Reading a Nanobody Interface on the Regulator YhcF, One Mutation at a Time

One aspartate on this target is touched by three side chains of the starting binder at once: a threonine, a tyrosine and an arginine. The target is YhcF from Dysgonomonas, a DNA-binding transcriptional regulator of the GntR family, and the binder is a nanobody. Everything here about structure and binding is computed; nothing was measured.

Target sequence: MEFHKNKPIYLQIVDVISQKIVTKEWREETKIPTVKELAKELEVNHNTLMRSLELLQSEDVLMSKRGVGLFLTKDSYKNALDLMRRSFYENQVPEFFSTMNSLKITLGELIDLYKTNKRVSETSLI
Starting binder sequence: QVQLVESGGGLVQAEGSLRLSCLVSGDVPIYATMGWYRQAPGKQREFVARIYAFGETDYADSVRGRFTISKDNSKKTLYLQMGSLQPEDTAVYYCRLRASGSYWGQGTQVTVSS

Here is the predicted structure of the unmutated complex.
């Protein structure tokens, strides 16, 4: 995988895993691949992956079952979505607003653009 | 560091009410998810109620309709309004805050007499 230089790799791994959960690639209460399998699949250092998995356990996205491995919790979808939303509002939104100010993009322009993209997306669903 | 201090527990008769409070202090994240958990003697700690960072709430089935979670950001306080209390609700109740880690309070005892 390719990682951004401006974000710790372990947080980018958290984003990748959280995306698998919110898209239903991984389903609640199922076992996830082993640490060895995930490290190989994601092409990441074992210790970095462990740090990511510990964060996801602290967020009630993952749980350990002794002698079996790591599982998605019953509430893993909601908790992963919550984690992603908190991260987005804390990290991405301030950077986006700073860019809007630099480019002199007004709130009105942004709202109009959003409505245009929403209309296009809804038409595409037909 | 974040610190959580619960209060409001006590002894109450069945069908009674209590309101638990959890005061949050320290370097509190702007966006945090908070909740209440409980542990009865000899049982595992179990989820009771959660309020997500942006206001959505979730409840364990055993308390849905009887308990209400809320927060007051200006007072940095999480609440659990407990109504229609039953002896099965007897437990130590813990406040929890999720951010870039998990923080727990010391717990407050709730005892519901029949």

Numbering simply runs along each chain, without an antibody scheme. The aspartate is D82, on a helix. Nearby the target shows acidic E59 and D60, basic K78, R85 and R86, and, on the flanking loop, D75. In the starting model, the binder's first loop brings Y31 and T33, its second R50, Y52, F54 and D58, and its third R96, R98 and A99. This design is the first template; a variant replaces it only if it is predicted to bind better.

1. Y52 lies against the target's K78 and D82 and hydrogen-bonds to N79. If you can, please tell me: with the Y52E variant, does the binder become less sticky toward the target? Yes, less sticky by prediction, and the template stays. E52 now sits close to D82 with the same negative charge, and the tyrosine's contacts are gone. Repulsion between the two acids probably outweighs small gains elsewhere, such as a hydrogen bond from Y31 to the target's E90.

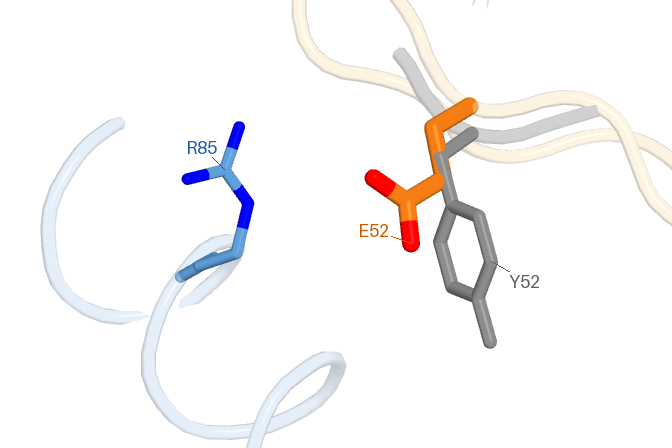
Y52E close up, with the old side chain in gray, the new one in orange and the target's R85 in blue. Only one of the repeated predictions is pictured each time, with dashes for its possible hydrogen bonds; the text follows the consensus of the predictions, so the two can differ.

2. A99 makes a hydrogen bond to the target's R86 through its own backbone. Is the A99G variant a stronger binder? No, it is predicted to bind about as well, so the template is unchanged. G99 keeps that same hydrogen bond, as might be expected when the contact doesn't depend on the side chain. Around it, Y52 loses K78 and N79, while R50 picks up a hydrogen bond to N79.

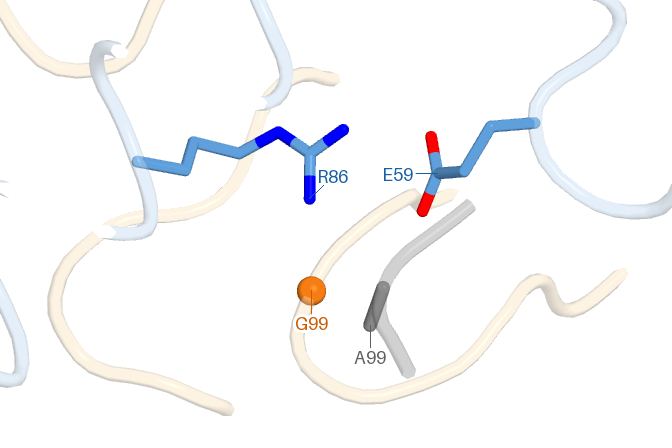
A99G close up, with the target's E59 and R86.

3. R98 is the busiest residue in the binder. It forms salt bridges with the target's E59, D60 and D82, and hydrogen-bonds to N79 and to the backbone of E59. Does R98E weaken or strengthen binding to the target? It weakens it greatly, according to the prediction, and the template holds. The model gives no trustworthy placement for the variant, so there are no new contacts to read. The likely trouble is charge: an acid now faces three acids.

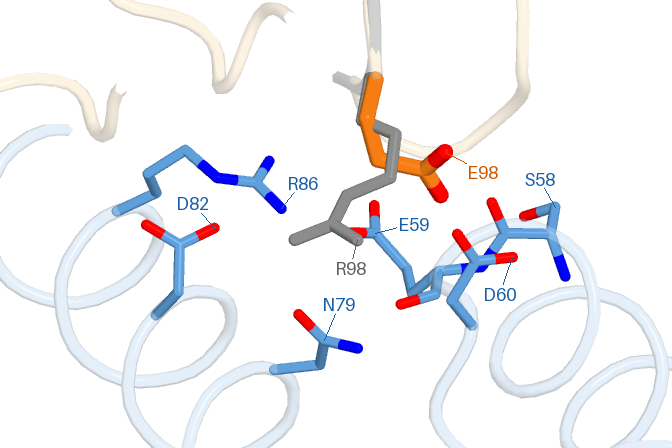
R98E laid onto the earlier design's pose, with the target's S58, E59, D60, N79, D82 and R86.

4. R50 forms a salt bridge with the target's D75, and R98 holds the acidic group just described. R50T/R98E changes both: keep or toss, binding-wise? Toss; predicted binding is far worse, and the template carries on. Again the pose can't be trusted. R98E alone already brought a large predicted loss, which may explain this one too, so the variant says little about R50T.

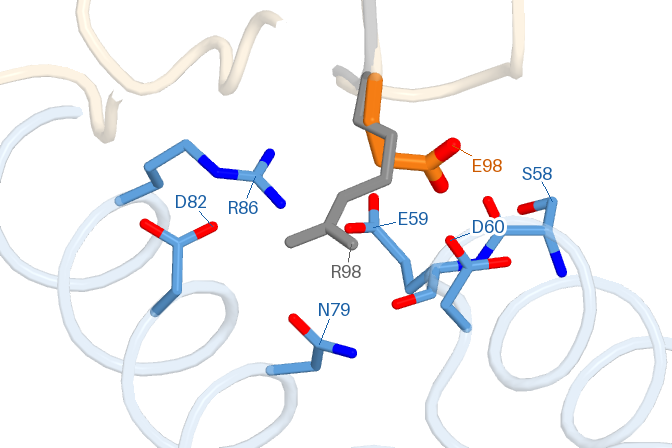
The R98E part of R50T/R98E, laid onto the earlier design's pose, with the target's S58, E59, D60, N79, D82 and R86.

5. Suppose R98 becomes small and neutral instead of acidic. With the R98S variant, does the binder become less sticky toward the target? Yes, it is predicted to be less sticky, and the template remains. No reliable contacts emerge for S98. Serine has no charge to pair with E59, D60 or D82, so losing the salt bridges seems harmful even when no repulsion replaces them.

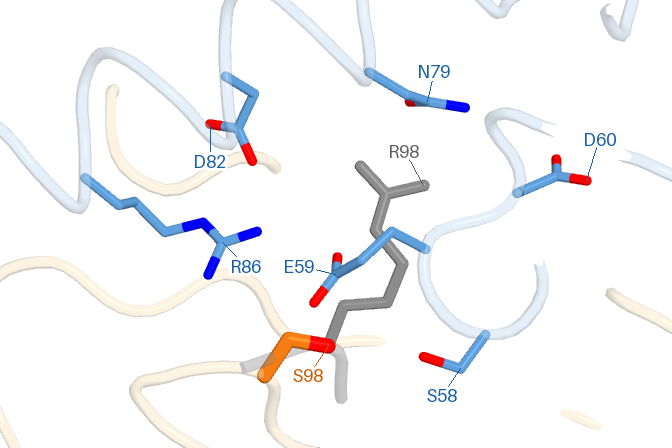
R98S close up, with the target's S58, E59, D60, N79, D82 and R86.

6. Y52 covers K78 and D82, while its loop neighbor E56 only grazes K78. Is the Y52S/E56Y variant, which moves the tyrosine along the loop, a stronger binder? No, it's a much weaker binder by prediction, and the template stands. The modelled pose is too uncertain to interpret. Serine is too small to replace the tyrosine's broad contact, which may be part of the cause, but the two mutations can't be separated.

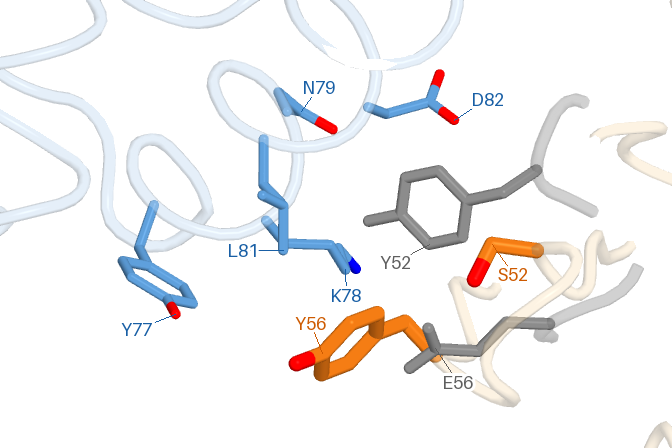
The Y52S/E56Y variant close up, with the target's Y77, K78, N79, L81 and D82.

7. T33 hydrogen-bonds to the target's D82. Does T33I, similar in size but without the hydroxyl, weaken or strengthen binding to the target? It weakens it, and the predicted drop is large; the template is kept. No dependable pose comes out. Isoleucine's side chain can't hydrogen-bond, so D82 probably loses a polar partner and gains a greasy neighbor.

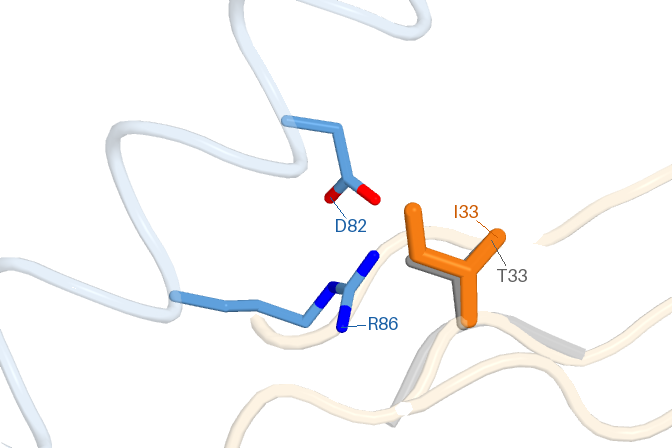
T33I laid onto the earlier design's pose, with the target's D82 and R86.

8. The same threonine, still bonded to D82 in the template, can also become leucine. T33L: keep or toss, binding-wise? Toss; binding is predicted to worsen, though not as severely as with isoleucine, and the template doesn't move. The placement is uncertain here as well. Leucine also lacks a hydrogen-bonding group, which fits the loss; nothing in the contacts explains why it fares less badly than isoleucine.

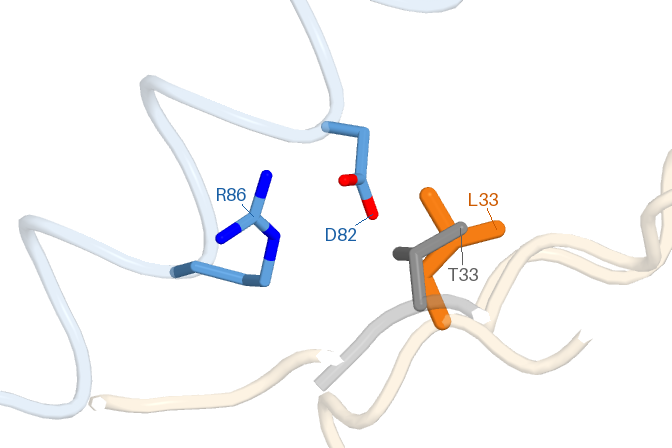
T33L close up, with the target's D82 and R86.

9. R50 pairs with D75, and F54 rests on the target's R85, R86 and Y89. With the R50S/F54Y variant, does the binder become less sticky toward the target? Yes, far less sticky in the prediction, so the template is retained. The model finds no settled pose. Losing the positive charge at position 50 could contribute, but F54Y came along with it, and this variant can't say which mutation matters.

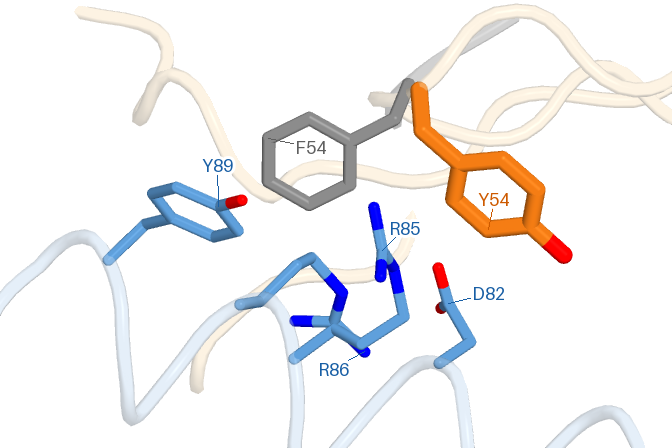
The F54Y part of R50S/F54Y, laid onto the earlier design's pose, with the target's D82, R85, R86 and Y89.

10. Y52 has its contacts with K78, N79 and D82; R96 has a salt bridge with the target's D60 and a hydrogen bond to the backbone of S58. Is the Y52I/R96V variant a stronger binder? No, it is expected to bind about as well, and the template stays put. I52 makes only light contact with D82 and R85, and V96 has no lasting partner. The whole pose shifts, however, and R98 now hydrogen-bonds to the backbone of S58. That may compensate for some of what was lost.

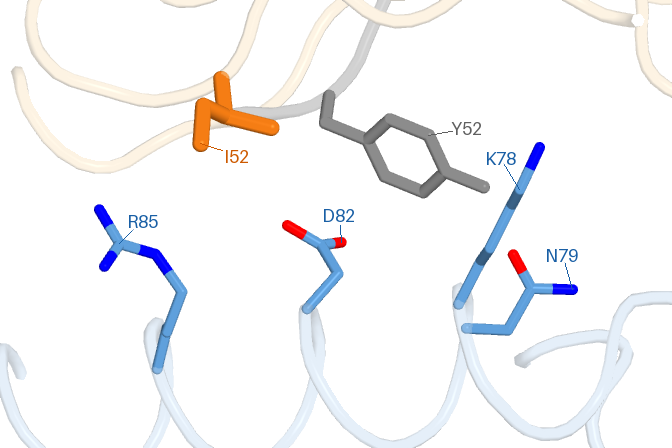
The Y52I part of Y52I/R96V, with the target's K78, N79, D82 and R85.

11. T33 bonds to D82, and the binder's D58 forms a salt bridge with K78 while lying close to the target's D75. Does T33Y/D58K weaken or strengthen binding to the target? It weakens it by a wide margin, as predicted, and the template survives. There is no believable pose to inspect. Lysine at 58 would lose the attraction to K78, a plausible cost, but the larger residue at 33 may matter too.

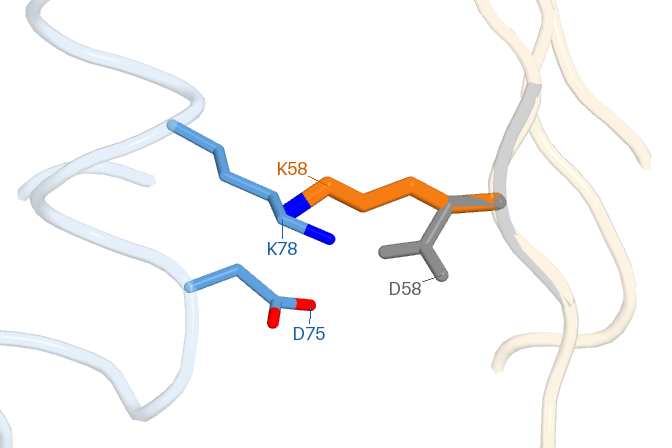
The D58K part of T33Y/D58K, laid onto the earlier design's pose, with the target's D75 and K78.

12. R96 and R98 together face the target's E59, D60 and D82. R96I/R98Y: keep or toss, binding-wise? Toss; the predicted loss is large, and the template is untouched. The model can't place the variant with confidence. Two positive charges facing an acidic patch are gone at once, which probably hurts, though their shares can't be told apart here.

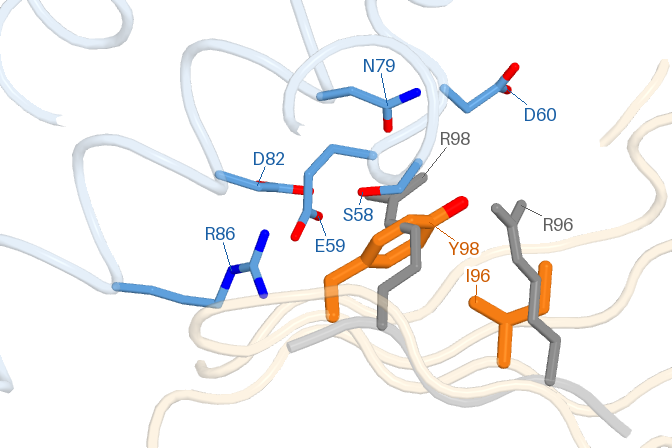
R96I/R98Y close up, with the target's S58, E59, D60, N79, D82 and R86.

13. R50, with its salt bridge to D75, can be changed alone. With the R50Q variant, does the binder become less sticky toward the target? No, about equally sticky by prediction, and the template remains in place. Q50 gives up the salt bridge but hydrogen-bonds to N79. Glutamine is neutral yet still polar, so the new bond may offset the lost charge pair.

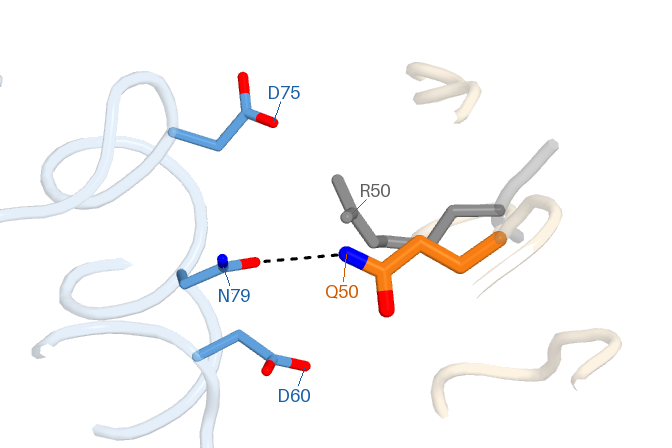
R50Q close up, with the target's D60, D75 and N79.

14. T33 hydrogen-bonds to D82, and F54 lies on R85, R86 and Y89. Is the T33S/F54Y variant a stronger binder? Yes, much stronger by prediction, and it becomes the new template. S33 keeps the bond to D82. Y54 now hydrogen-bonds to the backbone of K78 and rests on L81 and R85. R98 loses its salt bridge with D60, but Y31 gains a hydrogen bond to E90 and R50 one to N79. The added hydroxyl at 54 may help, since phenylalanine could not form that bond; still, the credit belongs to the pair.

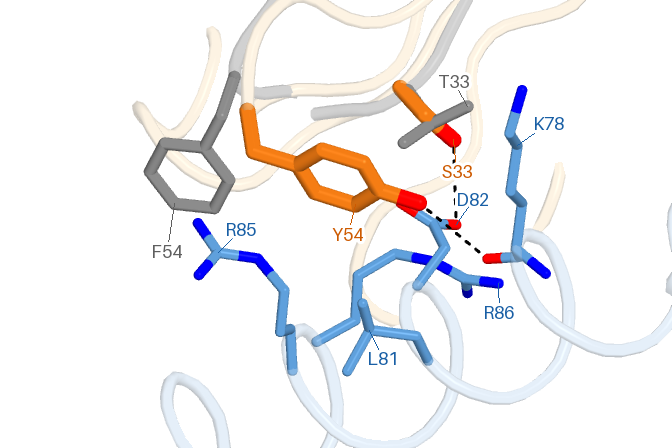
T33S/F54Y with the old binder laid onto the new pose, and the target's K78, L81, D82, R85 and R86.

15. In this template the binder's D58 keeps its salt bridge with K78 and also packs against D75, an acid like itself. Does D58L weaken or strengthen binding to the target? It weakens it, and by a lot, the model predicts; the template with S33 and Y54 stays. L58 still packs against D75, but the salt bridge is gone. So are a backbone hydrogen bond from Y59 to K74 and two of R98's hydrogen bonds. Pairing with K78 seems worth more than relief from D75.

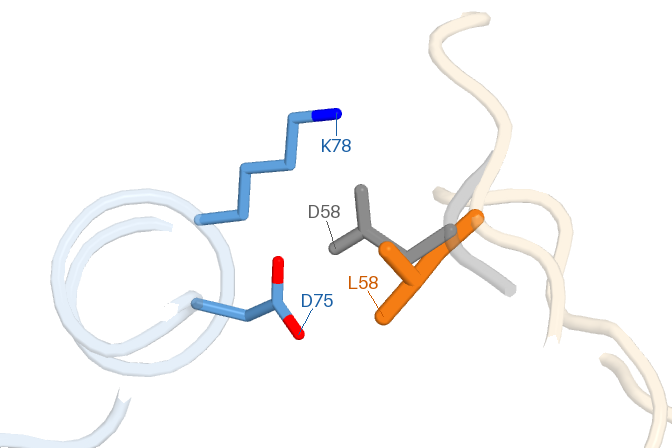
D58L close up, with the target's D75 and K78.

16. R98 now has salt bridges with E59 and D82, keeps its hydrogen bonds to N79 and the backbone of E59, and packs on R86. R98W: keep or toss, binding-wise? Toss; binding is predicted to be far worse, and the template is unaltered. The variant has no reliable pose. Tryptophan is large but uncharged, so bulk probably can't replace the charge that E59 and D82 attract.

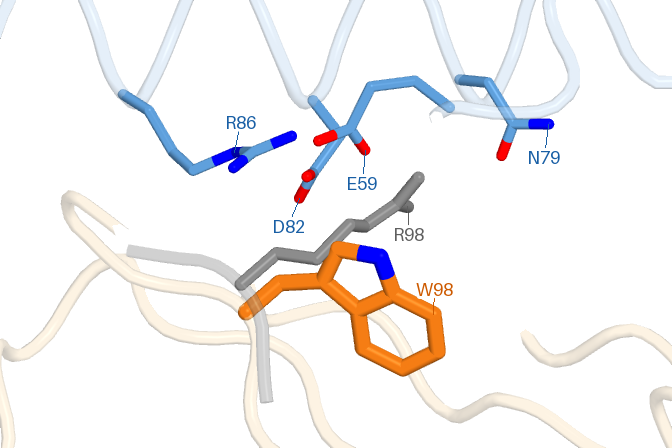
R98W close up, with the target's E59, N79, D82 and R86.

17. Y54 hydrogen-bonds to the backbone of K78 and packs on L81 and R85. With the Y54W variant, does the binder become less sticky toward the target? No, it is predicted to be stickier, a plain gain, and it becomes the template. W54 packs on K78, L81, D82 and R85. The hydrogen bond to K78 is lost, as is a salt bridge between E56 and K78. The wider aromatic surface likely more than pays for them.

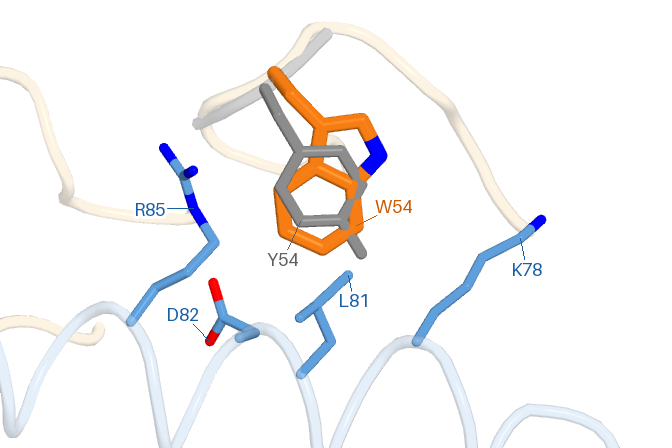
Y54W close up, with the target's K78, L81, D82 and R85.

18. Beside W54, Y52 packs on K78, N79 and D82, and R96 holds D60 and the backbone of S58. Is the Y52Q/R96Y variant a stronger binder? No, it's a far weaker one in the prediction, and the template with S33 and W54 stays. Its pose is unresolved. Glutamine lacks the aromatic ring and tyrosine lacks arginine's charge; either loss could be responsible.

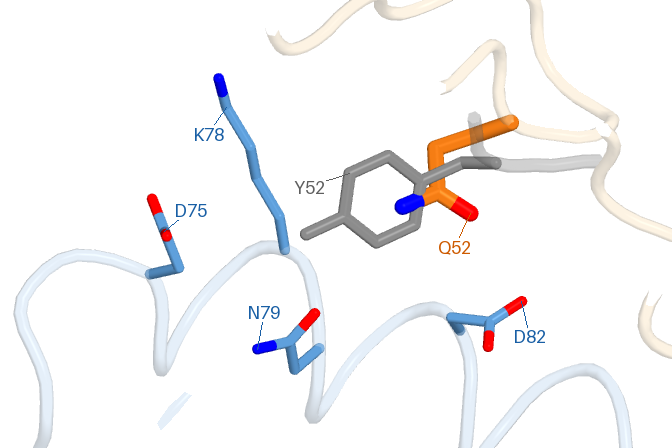
The Y52Q part of Y52Q/R96Y, with the target's D75, K78, N79 and D82.

The best design overall is therefore the one from the Y54W variant. It differs from the starting binder by T33S and F54W, and is predicted to bind far better.

Final binder sequence: QVQLVESGGGLVQAEGSLRLSCLVSGDVPIYASMGWYRQAPGKQREFVARIYAWGETDYADSVRGRFTISKDNSKKTLYLQMGSLQPEDTAVYYCRLRASGSYWGQGTQVTVSS

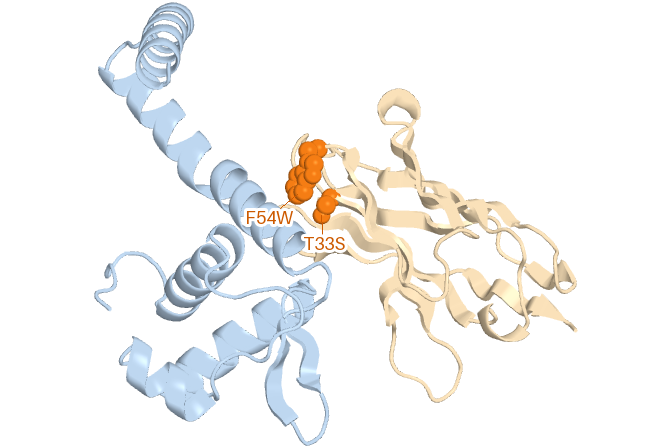
The whole final complex, with the target in pale blue, the binder in pale orange and the side chains that differ from the start as orange spheres.

What does this target want from a binder? Above all, the predictions favor arginine at position 98, facing E59 and D82. Acidic, small and bulky aromatic replacements each lost on their own. At 33 they favor a small side chain with a hydroxyl for D82: isoleucine and leucine both lost, while serine was part of a winning pair. At 58 they favor an acid to pair with K78, since leucine alone cost a great deal.

Position 54 suits a broad aromatic side chain over K78, L81 and R85. Tryptophan beat tyrosine in a direct comparison, whereas tyrosine's advantage over phenylalanine was seen only alongside T33S. Position 52 also seems to suit tyrosine, though less strictly: glutamate lost alone, serine and glutamine lost in pairs, and isoleucine held steady when paired with R96V.

Other positions are looser or less clear. Glutamine can stand in for arginine at 50, and glycine for alanine at 99, where the backbone makes the contact. At 96, arginine has good partners in D60 and S58, but it was never changed alone, so its importance remains open.

What the predictions advise against is a negative charge facing E59, D60 or D82, a greasy side chain at 33, and the loss of the charges at 58 and 98.